The target is the perlucin-like protein of Saccostrea cucullata.

Target sequence: MSSCSEGWMQYLDHCYLLRTTPTSWDNAILQCQSLGSYLVEIETKEEDEWIRKIGALEIPSVNGIWTGGTVFGNEHSFIWNNSKKELNYTNWEENEPNNYGGNEDCLVIIVPDGNWYDEICDKQYQFVCEKKHPF

Starting binder sequence: NSESNLSPAEAEFWRSLILQFAERYKASGEKDMDGALAHLQRAAKYIGFSDEETKEILKDFAAEVERRKQ

A model of the two together, with the target as the first chain:
């Protein structure tokens, strides 16, 4: 039974890879797909806490980490882009998502606190790719 | 947590990320090494490194910053 690929970190039954060069949400999606993976989808509190450990390392103190969350439909409702599932577990910052400016269609975690915001998809942030650990 | 809670793979992943932070620290022009070390100490403990591992990480960070003195 193989472990995660070199450079990937296993957490439970998934493998994760941090990419530190900031990029747009669309490019992050494409980069993760090119690695046989997807932009991280946070389904549990434990997974959220693990991703926030990544955020705790960032200096300067204000940074973002793109997730796979994006808007579906006309009501600014978020889904996970890869699984196409509605968000179940959430950790939205107070009063988020607020669709400020009418064009915040992508889900970012703003560190160090690790809470979730909707954000303009063209902004450039670090990101985490996720894939299921082969058994 | 006085002992490490990290597997070798977990430890290598987080150490690699910390070294990339050293490159960003230098690129930012920031000169507050004591502040950066204090932040990394808190972050390393949060992540699960032992006290001894944390000291080594801070030493490696400082060495990487010195290697890239530009």

All structures and effects described here come from computation, and none has been measured by experiment.

## Variant 1: R15A+Q20K

The starting binder is the first template, the best design so far on which mutations are made. R15A+Q20K changes two of its helix 1 residues, neither in steady contact with the target. The predicted grip loosens. No reliable bound arrangement emerges, and the contacts do not explain why. Neither mutation is carried forward.

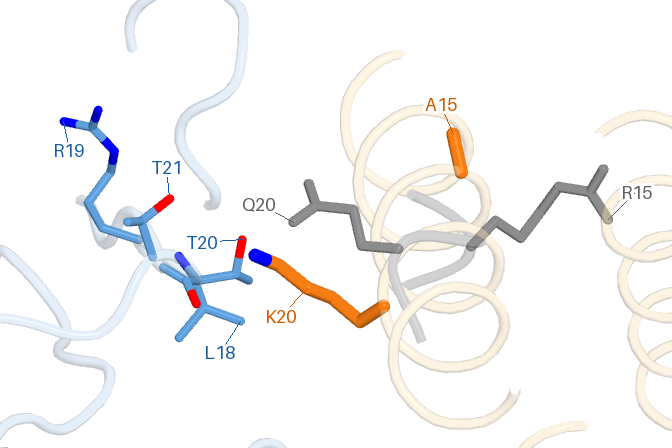
R15A+Q20K is overlaid on the template's pose near target Leu18, Arg19, Thr20 and Thr21, with old side chains gray, new ones orange and target residues blue. These views use one predicted model apiece and draw its polar contacts as dashes; some don't hold up in repeat predictions, and the text doesn't count them.

## Variant 2: E10N+I47W

E10N+I47W replaces binder Glu10, which has no lasting target contact, and Ile47 on helix 2, which rests against target Lys53. The change is predicted to reduce affinity, and the template stays. The variant cannot be placed with confidence. An indole may be too bulky for the space beside target Lys53, though its effect is not separated from that of E10N.

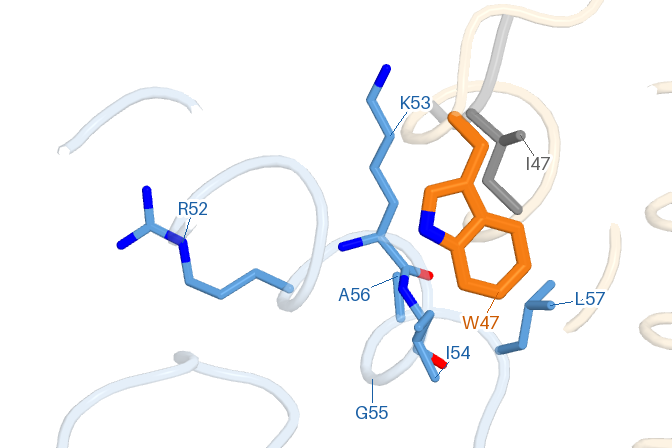
I47W is overlaid on the template's pose beside target Arg52 through Leu57.

## Variant 3: E10Q+I47T

E10Q+I47T neutralizes the binder's uninvolved Glu10 and puts threonine where Ile47 meets target Lys53. With this pair, the binder is expected to bind less avidly than the template. Its bound position is uncertain. Threonine keeps the branching of isoleucine but is smaller and polar, so it may cover the hydrocarbon stem of the lysine less well.

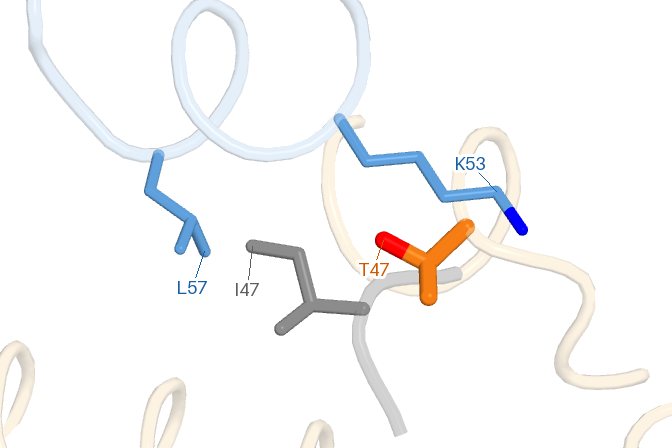
I47T is shown with target Lys53 and Leu57.

## Variant 4: A43N+I47L

A43N+I47L alters successive turns of binder helix 2, where Ala43 touches target Ala56 and Ile47 touches target Lys53. It yields a binder predicted to grip less firmly than the template. New contacts cannot be assigned. A polar amide against a nonpolar patch could be the cost, as could the different shape of leucine.

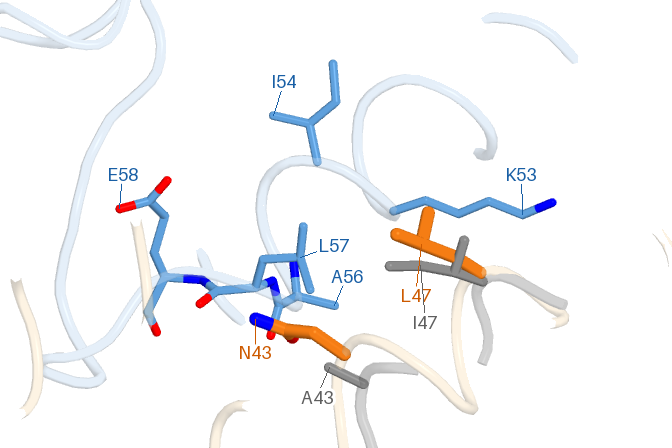
A43N+I47L is overlaid on the template's pose near target Lys53, Ala56 and Leu57.

## Variant 5: A43L+Y46R

A43L+Y46R changes binder Ala43, next to target Ala56, and binder Tyr46, which lies across target Arg52, Lys53 and Ala56. The computed binding call is a loss. The complex is poorly defined, but one plausible reason is that arginine trades an aromatic surface for a positive charge beside basic target residues. The leucine may also contribute.

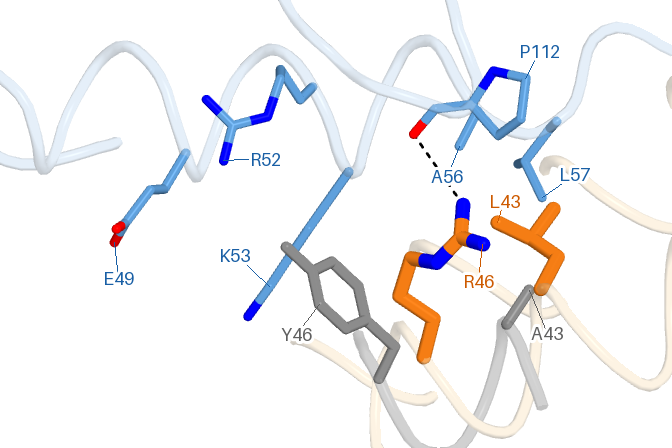
A43L+Y46R is shown with target Glu49, Arg52, Lys53, Ala56, Leu57 and Pro112.

## Variant 6: R24F+Y46D

R24F+Y46D replaces binder Arg24, which forms a salt bridge with target Glu58, and the Tyr46 ring that covers target Arg52, Lys53 and Ala56. The modelled grip loosens. No dependable pose results. Phenylalanine cannot pair with a carboxylate as arginine does, and aspartate offers little packing surface, so either mutation could be responsible.

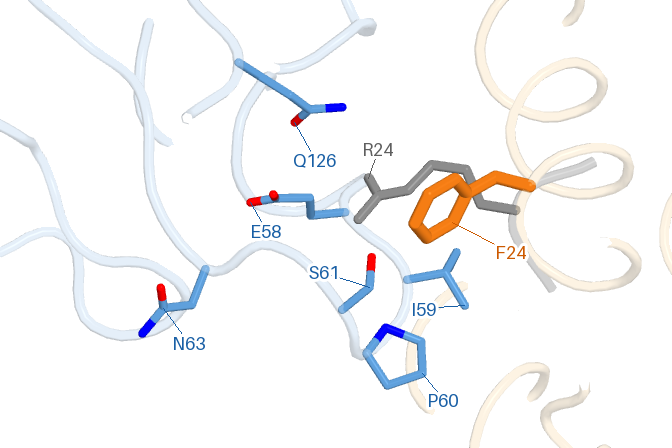
R24F is shown with target Glu58, Ile59, Pro60 and Ser61.

## Variant 7: W14E+H39L

W14E+H39L acts on both binder helices. Trp14 sits against target Trp50, Lys53 and Ile54, while His39 hydrogen-bonds to the backbone of target Ala56 and Glu58 and leans on Ile59. The pair is computed to be affinity-reducing. The binding mode is unresolved. Glutamate is probably a poor partner for a largely hydrophobic patch, and a leucine side chain cannot form hydrogen bonds.

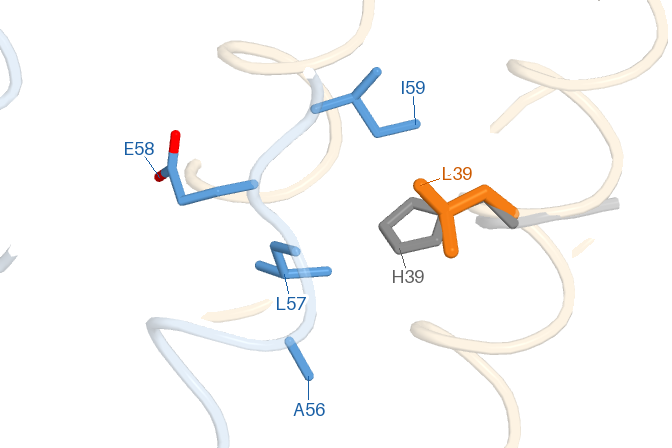
H39L is overlaid on the template's pose beside target Ala56 through Ile59.

## Variant 8: E10R+L17A

E10R+L17A reverses the charge of binder Glu10, which has no regular target partner, and shortens Leu17, which only grazes target Leu57. The binder is predicted to bind less avidly. Its placement is unreliable, and so light a contact hardly explains the result. Leu17 might help support the neighboring hydrophobic side chains of helix 1.

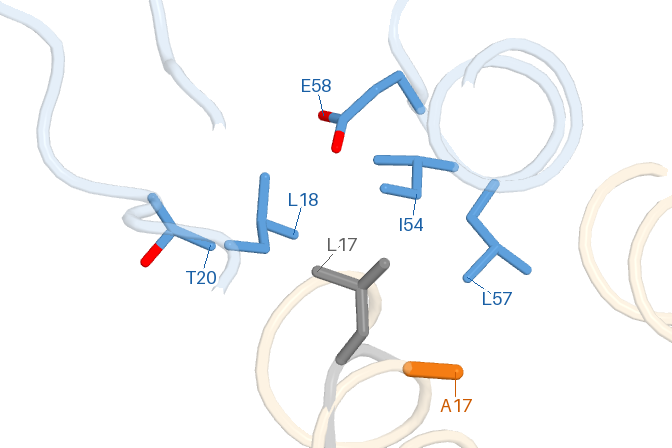
L17A is overlaid on the template's pose near target Ile54, Leu57 and Glu58.

## Variant 9: E10Y+R24H

E10Y+R24H puts tyrosine at the binder's uninvolved position 10 and histidine in place of Arg24, the charge partner of target Glu58. The resulting binder is expected to grip less firmly than the template. Its contacts remain undetermined. Histidine is shorter than arginine and mostly neutral, so loss of the salt bridge is a reasonable suspect.

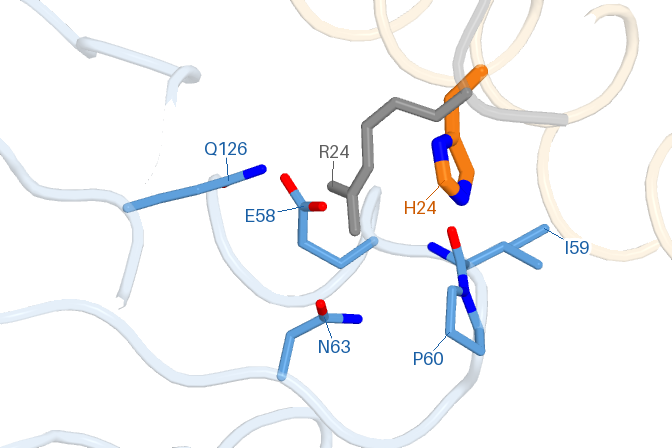
R24H is overlaid on the template's pose near target Glu58, Ile59 and Pro60.

## Variant 10: E10Q+Y46L

E10Q+Y46L changes binder Glu10, without a steady contact, and Tyr46, which spans target Arg52, Lys53 and Ala56. The predicted binding call is a loss. There is no trustworthy complex to inspect. If position 46 is the cause, hydrophobicity alone may not replace a flat ring lying along the long arginine and lysine side chains.

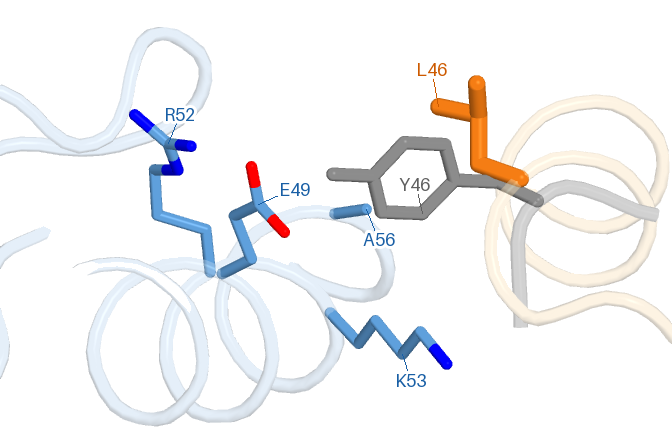
Y46L is overlaid on the template's pose near target Glu49, Arg52, Lys53 and Ala56.

## Variant 11: A36M+A43Y

A36M+A43Y enlarges two alanines on binder helix 2: Ala36, which brushes target Ile59, and Ala43, which meets target Ala56. The predicted grip neither tightens nor loosens appreciably, so the starting binder remains the template.

Met36 now rests on target Ile59. Tyr43 lies against target Ala56 and Leu57 and hydrogen-bonds to the Lys53 backbone. Binder Phe21 also reaches target Leu57, but binder Tyr46 loses its contact with target Ala56. A large residue can therefore fit at position 43 in this pairing, though the rearrangement may offset what the added contacts provide.

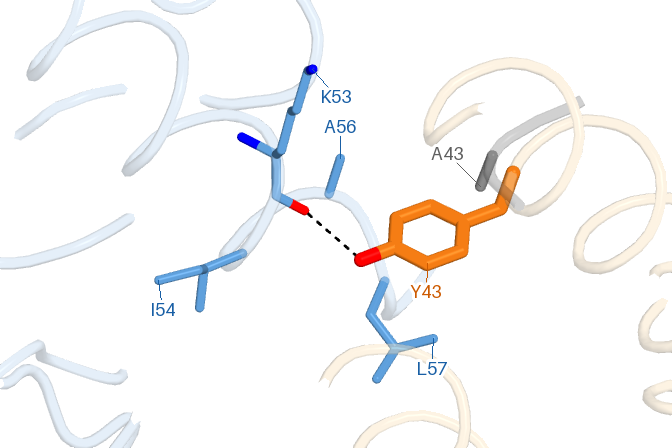
A43Y is shown with target Lys53, Ile54, Ala56 and Leu57.

## Variant 12: W14V+A43H

W14V+A43H shrinks binder Trp14, which covers target Trp50, Lys53 and Ile54, and replaces Ala43 beside target Ala56. In the modelled complex, this is an affinity-reducing change. The binder finds no well-defined position. Valine is hydrophobic but probably too short to fill the space of an indole, and the histidine's share is unknown.

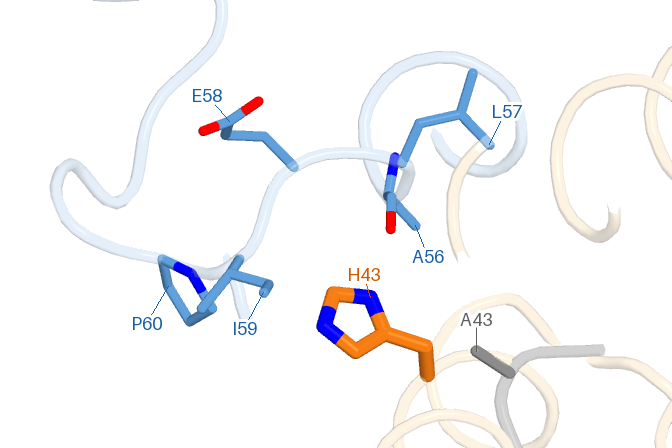
A43H is shown with target Ala56 through Pro60.

## Variant 13: F21Y+A43Q

F21Y+A43Q adds a hydroxyl to binder Phe21, which touches target Ile59, and puts glutamine where Ala43 faces target Ala56. With these mutations, the binder is expected to bind less avidly. The geometry is uncertain. Both bring polar groups to nonpolar contacts, which could be costly if they shed water without finding hydrogen-bond partners.

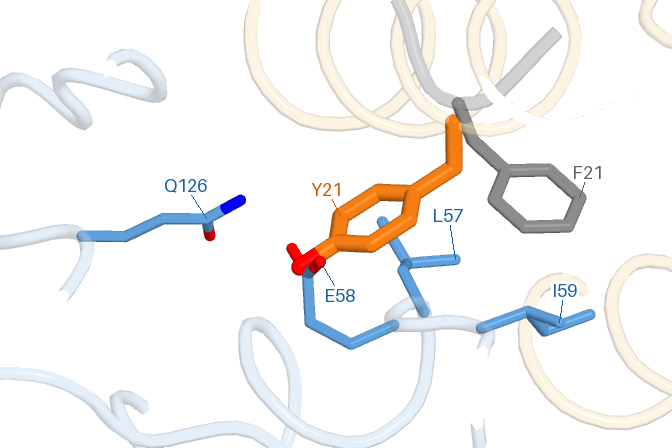
F21Y is overlaid on the template's pose near target Leu57, Glu58, Ile59 and Gln126.

## Variant 14: E10S+I47V

E10S+I47V replaces the binder's uninvolved Glu10 and trims a carbon from Ile47, the neighbor of target Lys53. It yields a binder computed to grip less firmly than the template. No clear pose supports an explanation. Tryptophan, threonine, leucine and valine at position 47 all accompany losses, suggesting a preference for isoleucine's shape, although each comes with a second mutation.

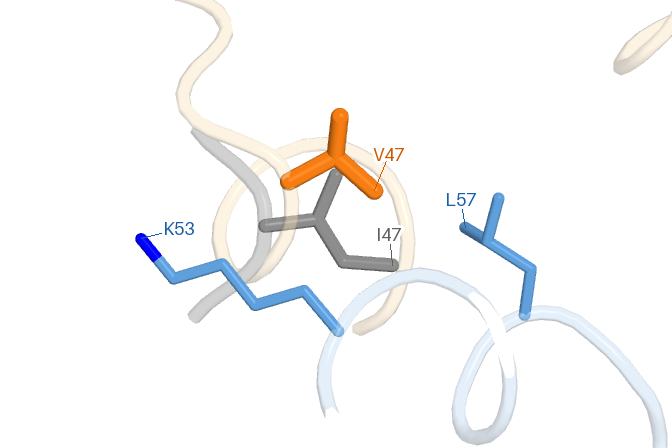
I47V is shown with target Lys53 and Leu57.

## Variant 15: F21Y+A43V

F21Y+A43V again changes the binder residues touching target Ile59 and Ala56, this time with a nonpolar side chain at position 43. The computed binding call is a loss. The new contacts cannot be read reliably. Tyr21 is shared with variant 13 and may be unfavorable, but valine also supports a helix less well than alanine.

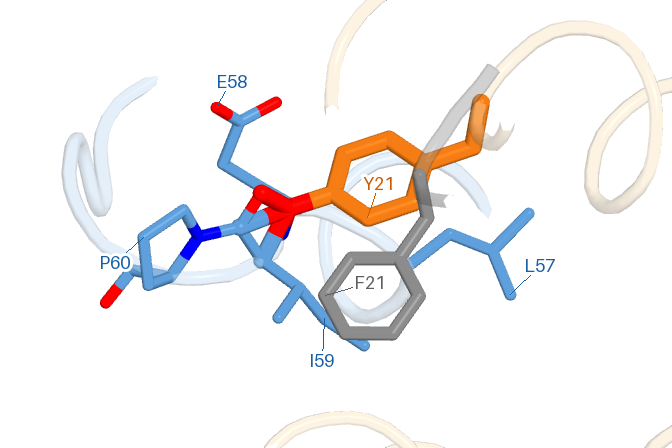
F21Y is shown with target Leu57 through Pro60.

## Variant 16: F13M+Y46D

F13M+Y46D replaces binder Phe13, which has no persistent target contact in this template, and Tyr46, which rests on target Arg52, Lys53 and Ala56. The predicted grip loosens, leaving the starting binder as template. The bound arrangement is unclear. Aspartate might seem suited to basic neighbors, yet both variants carrying it at position 46 lose, hinting that ring packing matters more there than opposite charge.

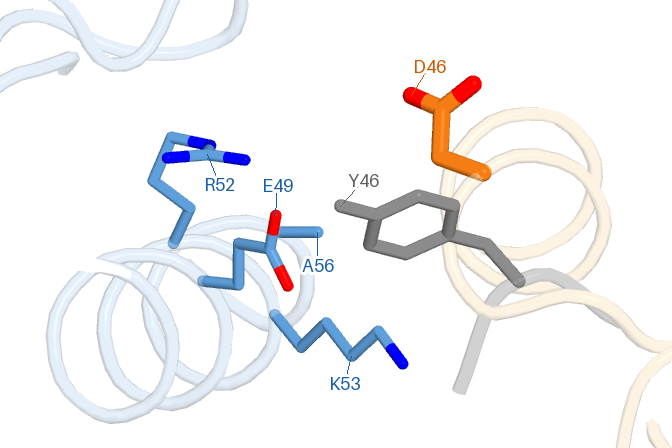
Y46D is shown with target Glu49, Arg52, Lys53 and Ala56.

## Variant 17: Q20K+F21R

Q20K+F21R puts positive charges on binder helix 1, replacing Gln20, which has no stable target contact, and Phe21, which lies against target Ile59. The change is predicted to enhance affinity greatly, and this variant becomes the template.

Arg21 forms a salt bridge with target Glu58, hydrogen-bonds to the backbone of Leu57 and Glu58, and lies along Leu57. Binder Arg42 also gains a hydrogen bond to the backbone of target Pro60. Arginine seems suited to this junction of helix and loop, with a stem for the leucine and a charged tip for the carboxylate and carbonyls. Lys20 finds no steady partner and also appears in the losing variant 1, so Arg21 is the likelier contributor, but no variant isolates it.

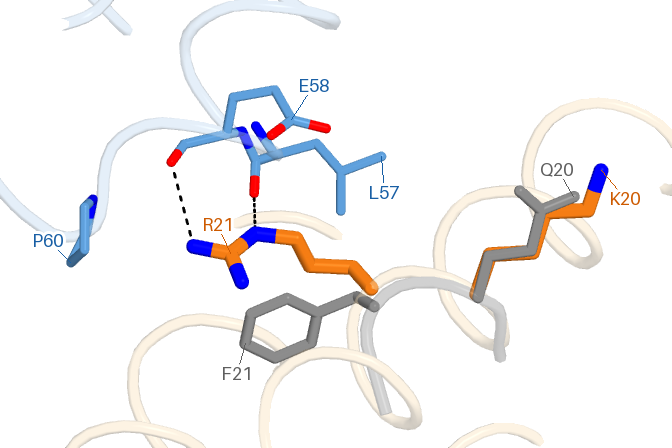
Q20K+F21R is shown near target Leu57, Glu58 and Pro60, with the old binder overlaid on the new pose.

## Variant 18: I18V+L40F

On the template carrying Q20K+F21R, I18V+L40F shortens binder Ile18, which contacts target Leu57, and enlarges Leu40, which only skims that residue. The binder is predicted to bind more avidly, and both mutations join the template.

Val18 keeps its contact with target Leu57, while Phe40 presses against both Leu57 and Ile59. Binder Tyr25 now reaches target Ile59. Binder His39 gains a hydrogen bond to the backbone of target Glu58 and exchanges contact with target Pro60 for Ser61. Binder Arg21 gives up its backbone hydrogen bonds but retains its salt bridge. Fuller hydrophobic packing probably outweighs that loss, and the smaller valine may make room for the ring, though the two mutations are only seen together.

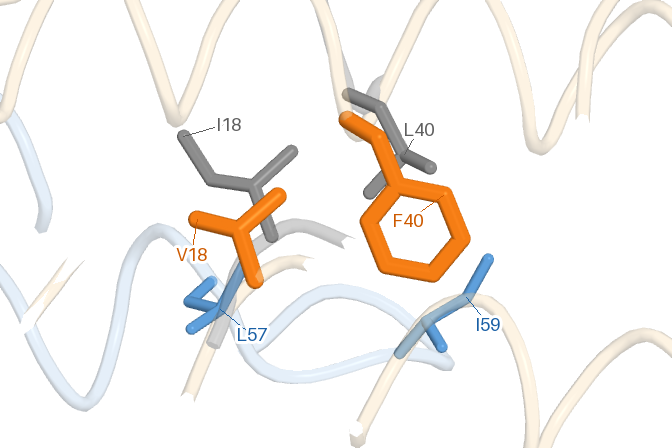
I18V+L40F is shown with target Leu57 and Ile59.

## Variant 19: F13Y+H39L

F13Y+H39L changes binder Phe13, which in this template touches target Trp50, and binder His39. The histidine hydrogen-bonds to the backbone of target Ala56, Leu57 and Glu58 and rests against Ile59 and Ser61. The pair yields a binder predicted to grip far less firmly than the template, and neither mutation is kept.

Tyr13 forms a hydrogen bond with target Trp50, but Leu39 makes only glancing contact with target Ile59. Binder Leu17 and Tyr25 lose their respective contacts with target Leu57 and Ile59, while binder Ala43 gains one with target Ala56. Losing the histidine's hold on the backbone is the likeliest reason and agrees with variant 7, although H39L is never tried alone.

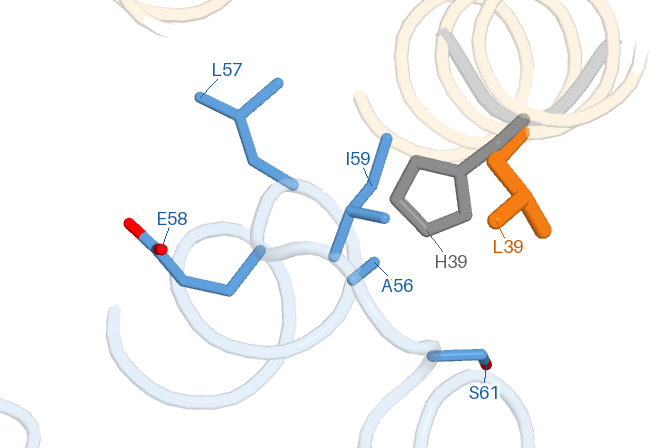
H39L is shown with target Ala56, Leu57, Glu58, Ile59 and Ser61.

## The resulting design and what the target favors

The best design is variant 18, which carries I18V+Q20K+F21R+L40F. It is predicted to bind far better than the starting binder, and its interface is modelled with confidence.

Final binder sequence: NSESNLSPAEAEFWRSLVLKRAERYKASGEKDMDGALAHFQRAAKYIGFSDEETKEILKDFAAEVERRKQ

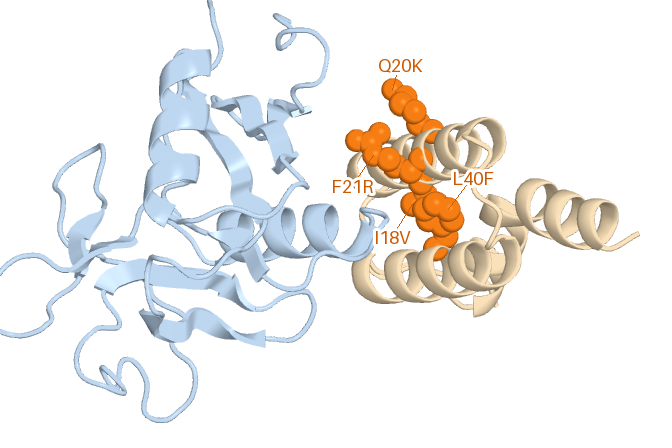
The whole final complex is shown with the target pale blue, the binder pale orange and the side chains that differ from the start as orange spheres.

The predictions favor a binder that surrounds target Leu57 and Ile59 with hydrophobic side chains. Binder Leu17, Val18 and Ala43 meet the leucine, Tyr25 meets the isoleucine, and Phe40 spans both. An aromatic ring at position 40 paired with a small branched residue at 18 is preferred over the original pair.

Beside that patch, they favor polar side chains with specific partners. Binder Arg21 and Arg24 both pair with target Glu58, and binder His39 hydrogen-bonds to the target backbone from Ala56 to Glu58, where the helix gives way to a loop.

Along the target helix, broad packing surfaces appear best. Binder Trp14 covers target Trp50, Lys53 and Ile54, with binder Phe13 also against Trp50. Binder Tyr46 lies across target Arg52, Lys53, Ala56 and Pro112, hydrogen-bonding to Arg52 and the Pro112 backbone, and binder Ile47 fits against target Lys53.

The predictions argue against removing the rings at binder positions 14 and 46, replacing Arg24 or Ile47, putting tyrosine at 21, or exchanging His39 for leucine. No variant with a larger residue at 43 improves on its template. Because every variant carries two mutations, these preferences for single positions remain inferences. The favored combination keeps the aromatic anchors and His39, packs closely around target Leu57 and Ile59, and offers arginines to target Glu58.